How do you get a small protein to hold on to a surface that is oily in some places and charged in others? That was the problem posed by this site on an AHH domain-containing protein from Sphingomonadaceae, whose helices set leucines, valine and phenylalanine beside arginine, lysine and glutamate.

Here is the target: MMRFSMINRKNDVGYVPGFQRHHLIPLQAASIAEIRKPLDAMGRGGFDFDNFVTNGVLLPSDEHLALKTGHPLHRGPHPRYNELVIERLLLIIRLSKQINEEVQRKVFFRLRIGLLQSTLRKALIGSPLPVFRLNKRDPGLSSSDFAELDSCVDALYTATHWPPVKSQDLT

And here is the starting design, a 79-residue minibinder: QKSEEEKILEELKKRFKKIQDEIKKEAKKKGFGDVFFKFFNFDFFNFSGFSFKARVRLAKFLLEVLGENVEDILELLKD

A model of the two together, with the target as the first chain:
Amino acid sequence: MMRFSMINRKNDVGYVPGFQRHHLIPLQAASIAEIRKPLDAMGRGGFDFDNFVTNGVLLPSDEHLALKTGHPLHRGPHPRYNELVIERLLLIIRLSKQINEEVQRKVFFRLRIGLLQSTLRKALIGSPLPVFRLNKRDPGLSSSDFAELDSCVDALYTATHWPPVKSQDLT
Amino acid sequence: QKSEEEKILEELKKRFKKIQDEIKKEAKKKGFGDVFFKFFNFDFFNFSGFSFKARVRLAKFLLEVLGENVEDILELLKD
């Protein structure tokens, strides 16, 4: 497993100056007990915030590099992005609780989190590039980029028939 | 006009259903229960409030995401 600390280190041969490691599912999610406890229960080989292959991407932290690459500028906090991802992650967790068989629940959870991560990666750096922006100082920002992110993630939920959470479906 | 738009969206829906059916087939072979399939349903055509162009873009985006992940999904089902 490649950890975030192993990626793009200043002293490594393959170091790319001006790029930062971005968590697709943000570390802030780990501070929420309703998320952390189910993720810990997945056990080894389930979910790991620190797995760069599944949960990481390099994004430019320099406005010049962001303009040159067309990728979203990653510098400083992105609370709107975090809220969107945390909300979708909570929905995945609540749906997984409706699956009583442990093996099936873990497979469902891995599949849905993997799809969320793939959707976020493609929306940030996929083809066609890019669908949305993270930082208001982004030189490519000229429209409501968070509306595009919301649309991509909402389309994933709609396409997978994840119904809006109703109290009767949870109770 | 409207029927041409409907044809494009129906074609995208068919491609999605093909991938969904492949995943369902492999999951059944591995003995996964009906509950698993209950949460694995794709419906692209409830994008209320989106223009035709936006619906097509979103449907194509989801096809790319699902297509890029189908092999990984099938591998998880082998475990």

Every structure and binding effect I describe was computed, and none was measured.

At the start, the binder's second helix lay against target V107, F108 and L111. The following loop made backbone hydrogen bonds with target A159 and T160, and the third helix ran from target E148 past K122 to R110. Mutations were always in the binder, each trial building on the best design so far, the current lead.

## Trial 1: L76->F

L76, in the third helix, rested against target R110 and L111. When L76->F was introduced, predicted binding weakened, so the starting design stayed. No reliable pose emerged, and I can only suggest that a rigid ring fitted poorly there.

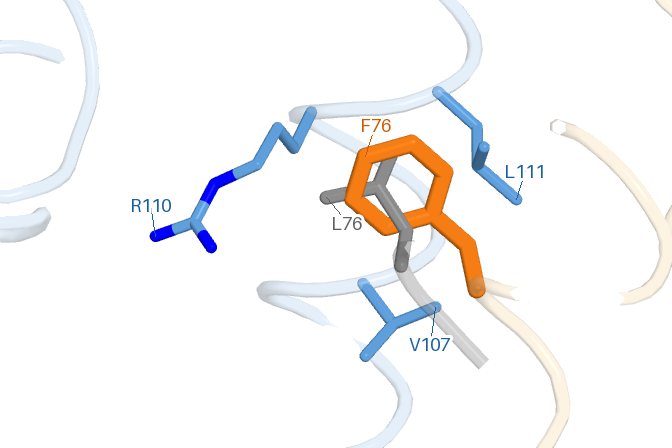
L76->F beside target V107, R110 and L111, with the old side chain gray, the new one orange and target residues blue. Throughout, dashed lines are the polar contacts of just the one model drawn; the text follows the consensus of the predictions, so the two can differ.

## Trial 2: F36->Y/F44->L

F36, in the second helix, touched target V107, F108 and L111, while loop residue F44 grazed target A159. What F36->Y/F44->L did, basically, was reduce predicted binding, and it was dropped. The complex could not be placed with confidence. Burying tyrosine's hydroxyl may have been costly, but either mutation could have been responsible.

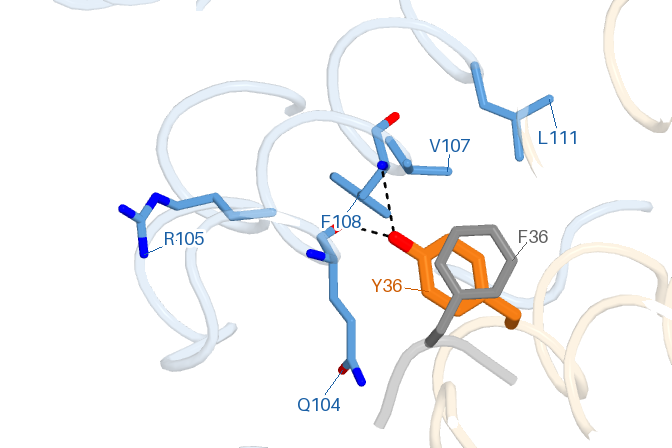
F36->Y with target Q104, V107, F108 and L111.

## Trial 3: F42->L

Loop residue F42 leaned on target A159 and T160, with a backbone hydrogen bond to A159. Once F42->L was made, the binder was expected to grip about as tightly as the current lead, which was retained. Leucine made no lasting contact, so this ring's contacts apparently counted for little.

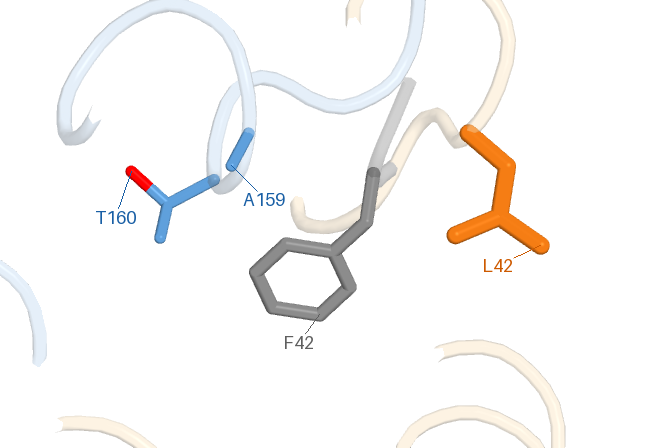
F42->L with target A159 and T160.

## Trial 4: L76->E

Back to L76, against target R110 and L111. Introducing L76->E increased predicted affinity, and this became the current lead. Glutamate kept both neighbors, reached target V107 and formed a salt bridge with R110, although binder F42 stopped packing against target A159. Glutamate has a short hydrocarbon stem beneath its charge, so it probably preserved some packing while pairing with the arginine.

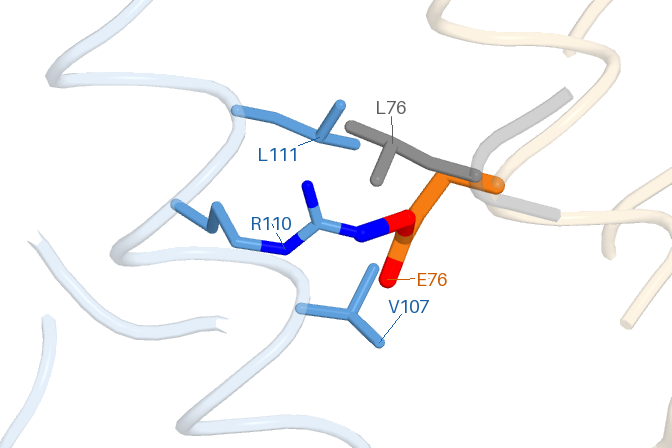
L76->E with target V107, R110 and L111.

## Trial 5: I73->S

One helical turn earlier, binder I73 sat against target L111. I73->S versus the current lead: much weaker in the prediction, and discarded. There was no trustworthy pose, but small, polar serine would presumably cover that leucine poorly.

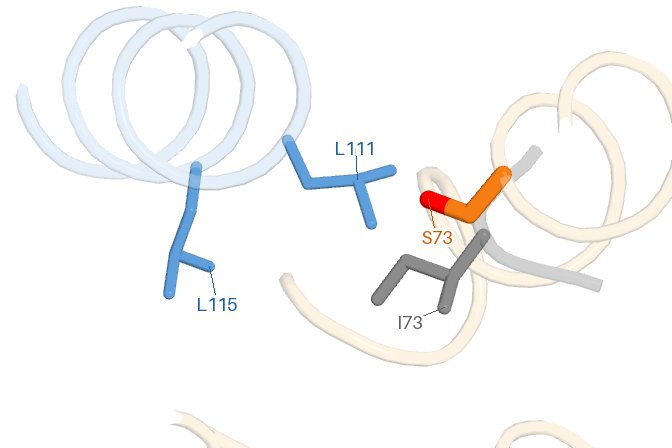
I73->S with target L111 and L115.

## Trial 6: A54->K

A54, in the third helix, had no consistent partner on the target. Relative to the current lead, A54->K seemed to favor the modelled complex, and it was carried forward. Lysine hydrogen-bonded to target S151, plausibly because it could span a gap that alanine could not. Elsewhere, binder V35 met target Q98, and binder F50 left target S151.

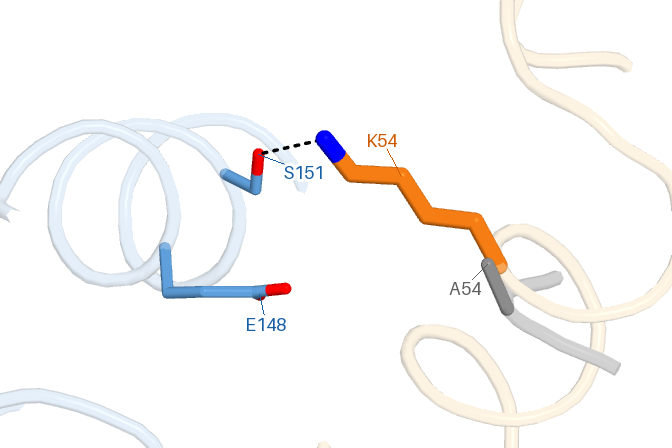
A54->K with target E148 and S151.

## Trial 7: F45->I/E64->D/D79->Q

Loop residue F45 touched target A159, third-helix E64 packed and formed a salt bridge with target K122, and terminal D79 had no regular contact. When F45->I/E64->D/D79->Q went in, predicted binding improved, and all three joined the current lead.

Yet D64 touched K122 without the salt bridge, and neither I45 nor Q79 engaged the target steadily. Binder F36 and F40 did gain contacts with target V107 and L111, respectively. Perhaps the second helix settled better, but the mutated residues' own contacts don't explain the gain.

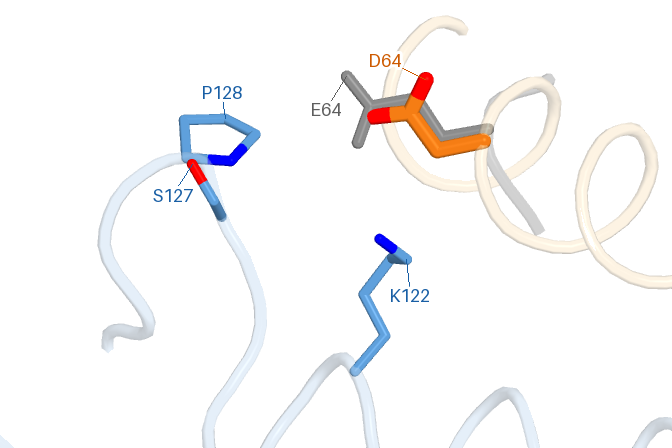
E64->D with target K122, S127 and P128.

## Trial 8: I73->F/E76->S

By now I73 touched target L111 and L115, while E76 lay against target L111 and paired with R110. What I73->F/E76->S did was sharply reduce predicted binding, so neither was kept. Phenylalanine still reached both leucines, but serine only brushed R110. The lost salt bridge is my suspect, though the bulkier ring may share the blame.

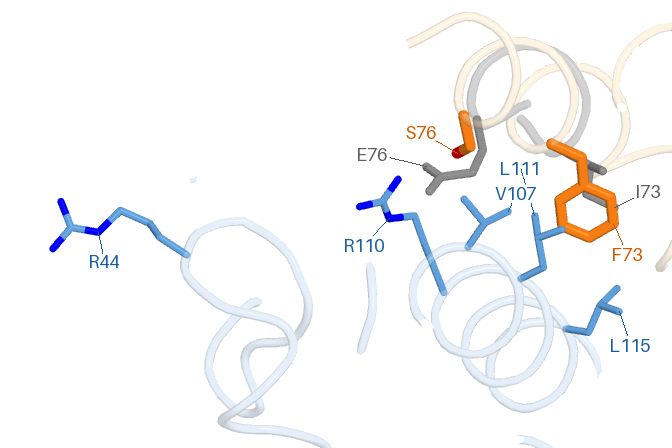
I73->F/E76->S with target V107, R110, L111 and L115.

## Trial 9: I73->R

Consider I73 again, against target L111 and L115. Once I73->R was made, the binder was expected to grip far more loosely, and isoleucine stayed. No dependable pose was found. As with serine, a likely cost was putting a polar group against two leucines.

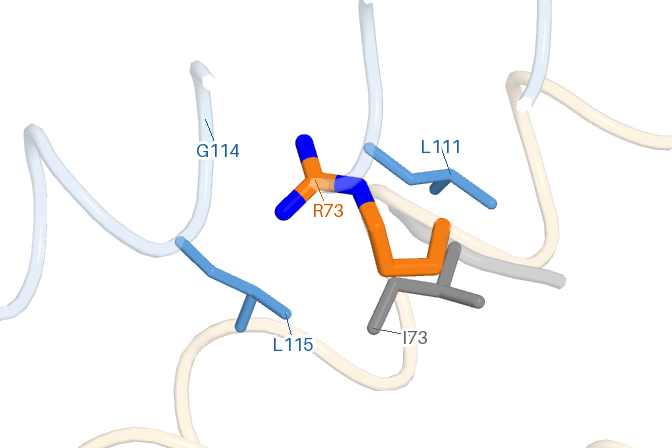
I73->R with target L111, G114 and L115.

## Trial 10: F61->S

F61, midway along the third helix, nestled among target T119, K122, A123 and C152. Introducing F61->S greatly decreased predicted affinity, and it was set aside. Serine reached only K122, probably leaving a hollow where the ring had been. Some second-helix contacts also went, and gains elsewhere, including a salt bridge from binder D64 to target K122, did not compensate.

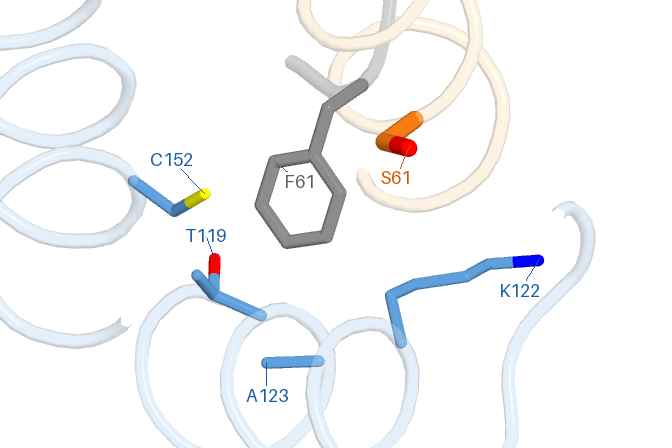
F61->S with target T119, K122, A123 and C152.

## Trial 11: F39->D/F44->E

F39, in the second helix, contacted target L95, Q98, I99, F108 and H161, while F44 skimmed target A159. F39->D/F44->E versus the current lead: far weaker computed binding, and not adopted. Neither acid held a contact, and the binder shifted. Putting a charge into F39's largely hydrophobic patch seems the likelier cause, although that mutation was never tried alone.

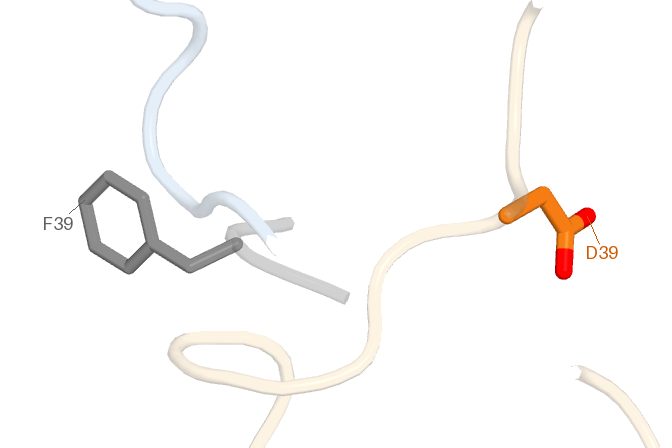
F39->D, with the old binder laid onto the new pose and no target residue near enough to draw.

## Trial 12: F40->Q

Next door, binder F40 lay against target L111. Relative to the current lead, F40->Q seemed to strongly disfavor the modelled complex, so phenylalanine remained. The binder moved, glutamine scarcely reached target T158, and binder F39 lost target L95 and F108. The ring may therefore have helped seat the whole helix.

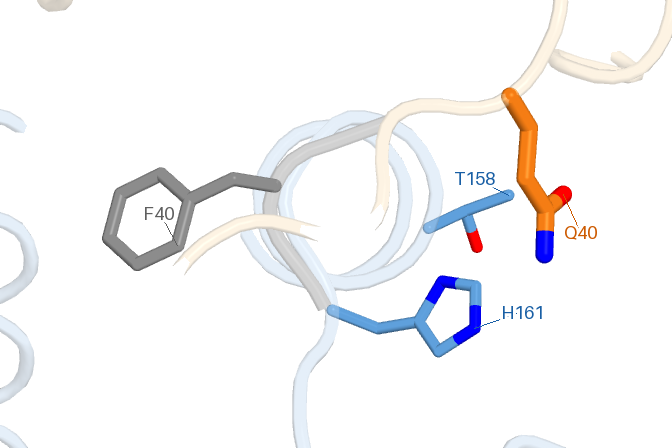
F40->Q with target T158 and H161, the old binder laid onto the new pose.

## Trial 13: F36->W/S51->P

F36 now touched target V107 and F108, and loop residue S51 had no persistent contact. When F36->W/S51->P was introduced, predicted binding improved, and the pair entered the current lead. Tryptophan packed against target Q104 and F108 and hydrogen-bonded to the Q104 backbone. Binder K38, F40 and N46 gained contacts with target W162, L115 and T158, respectively.

Tryptophan may have placed a hydrogen-bond donor more suitably than tyrosine could. But proline, though off the interface, may have stiffened the loop, so the credit belongs to the pair.

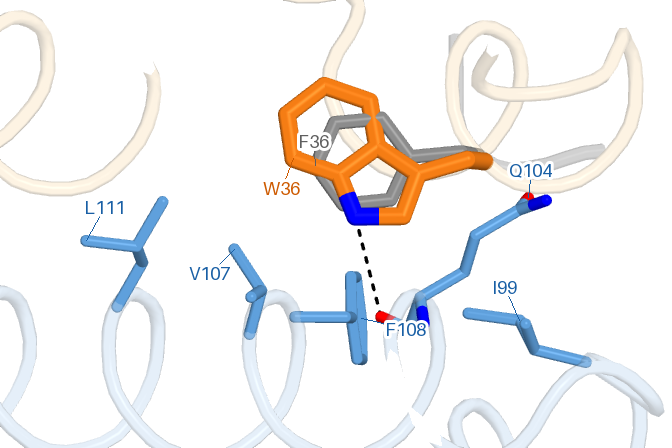
F36->W with target I99, Q104, V107, F108 and L111.

## Trial 14: V35->F

V35, in the second helix, made glancing contact with target Q98 and I99. What V35->F did was reduce predicted binding, and valine was kept. The ring packed against both residues and target W162. However, binder F40 lost target F108, and binder D43 lost its packing with target H161 and its backbone bond to A159. The local gain apparently came at the neighbors' expense.

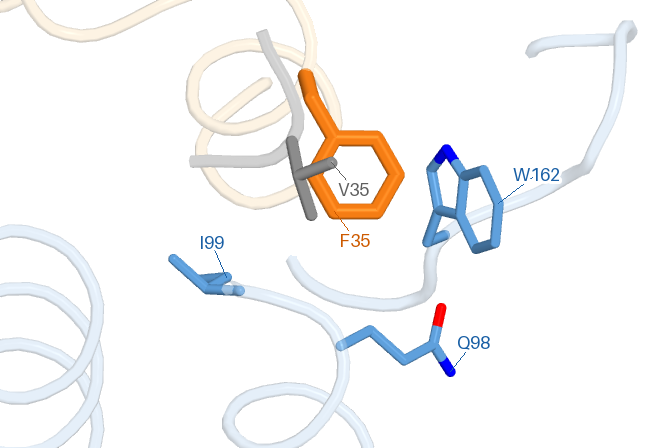
V35->F with target Q98, I99 and W162.

## Trial 15: F32->L/K38->L/V65->W

Loop residue F32 touched target Q104 and V107, second-helix K38 touched target W162, and third-helix V65 touched target S118, T119 and K122. Once F32->L/K38->L/V65->W was made, the predicted grip was far looser, and the current lead stood.

In a shifted pose, L32 met target V103, and L38 grazed target V107, F108 and R112. W65 lay across target L111, G114, L115 and S118, hydrogen-bonding to the last, while binder W36 lost its bond to target Q104 and its contact with F108. Bulk at position 65 may have displaced the binder, but the three effects can't be separated.

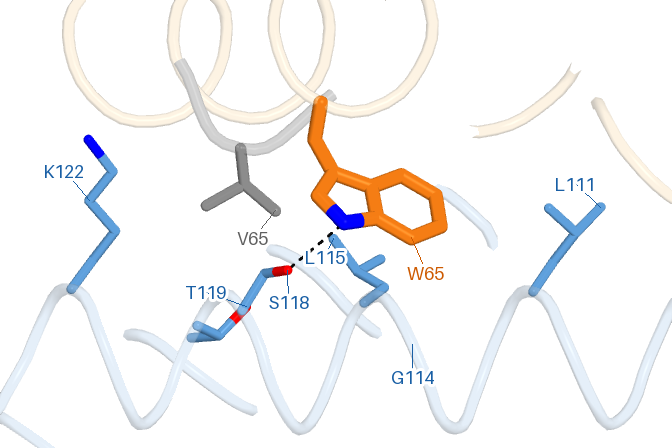
V65->W with target L111, G114, L115, S118, T119 and K122.

## The resulting design

The best design came from trial 13 and was predicted to bind far better than the start. It carried F36->W/F45->I/S51->P/A54->K/E64->D/L76->E/D79->Q.

Here is its sequence: QKSEEEKILEELKKRFKKIQDEIKKEAKKKGFGDVWFKFFNFDFINFSGFPFKKRVRLAKFLLDVLGENVEDILEELKQ

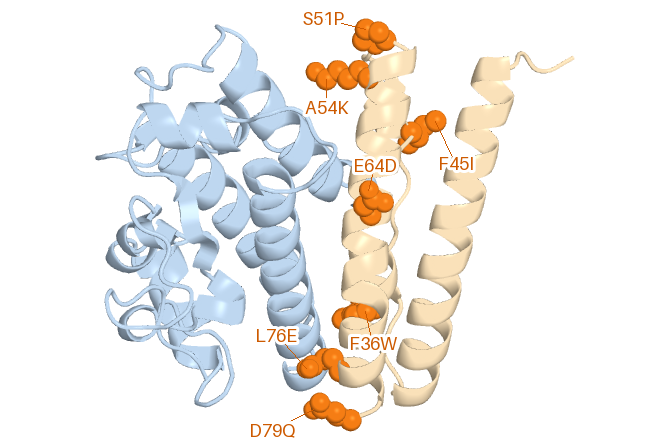
The final complex, with the target pale blue, the binder pale orange and side chains that differ from the start as orange spheres.

So what does this target want? The predictions favored a hydrophobic center: binder rings at 39 and 40 around target F108, another at 61 between target T119 and C152, and isoleucine at 73 against target L111. Around it they favored polar groups that reached a partner, namely glutamate at 76 for target R110 and lysine at 54 for target S151. Tryptophan at 36, bonded to target Q104, was favored in company with proline at 51.

They argued against polar or charged replacements in that center, and against phenylalanine at binder positions 35 and 76. And they counseled checking the whole interface before adding bulk, because a side chain could gain contacts while the design lost predicted affinity.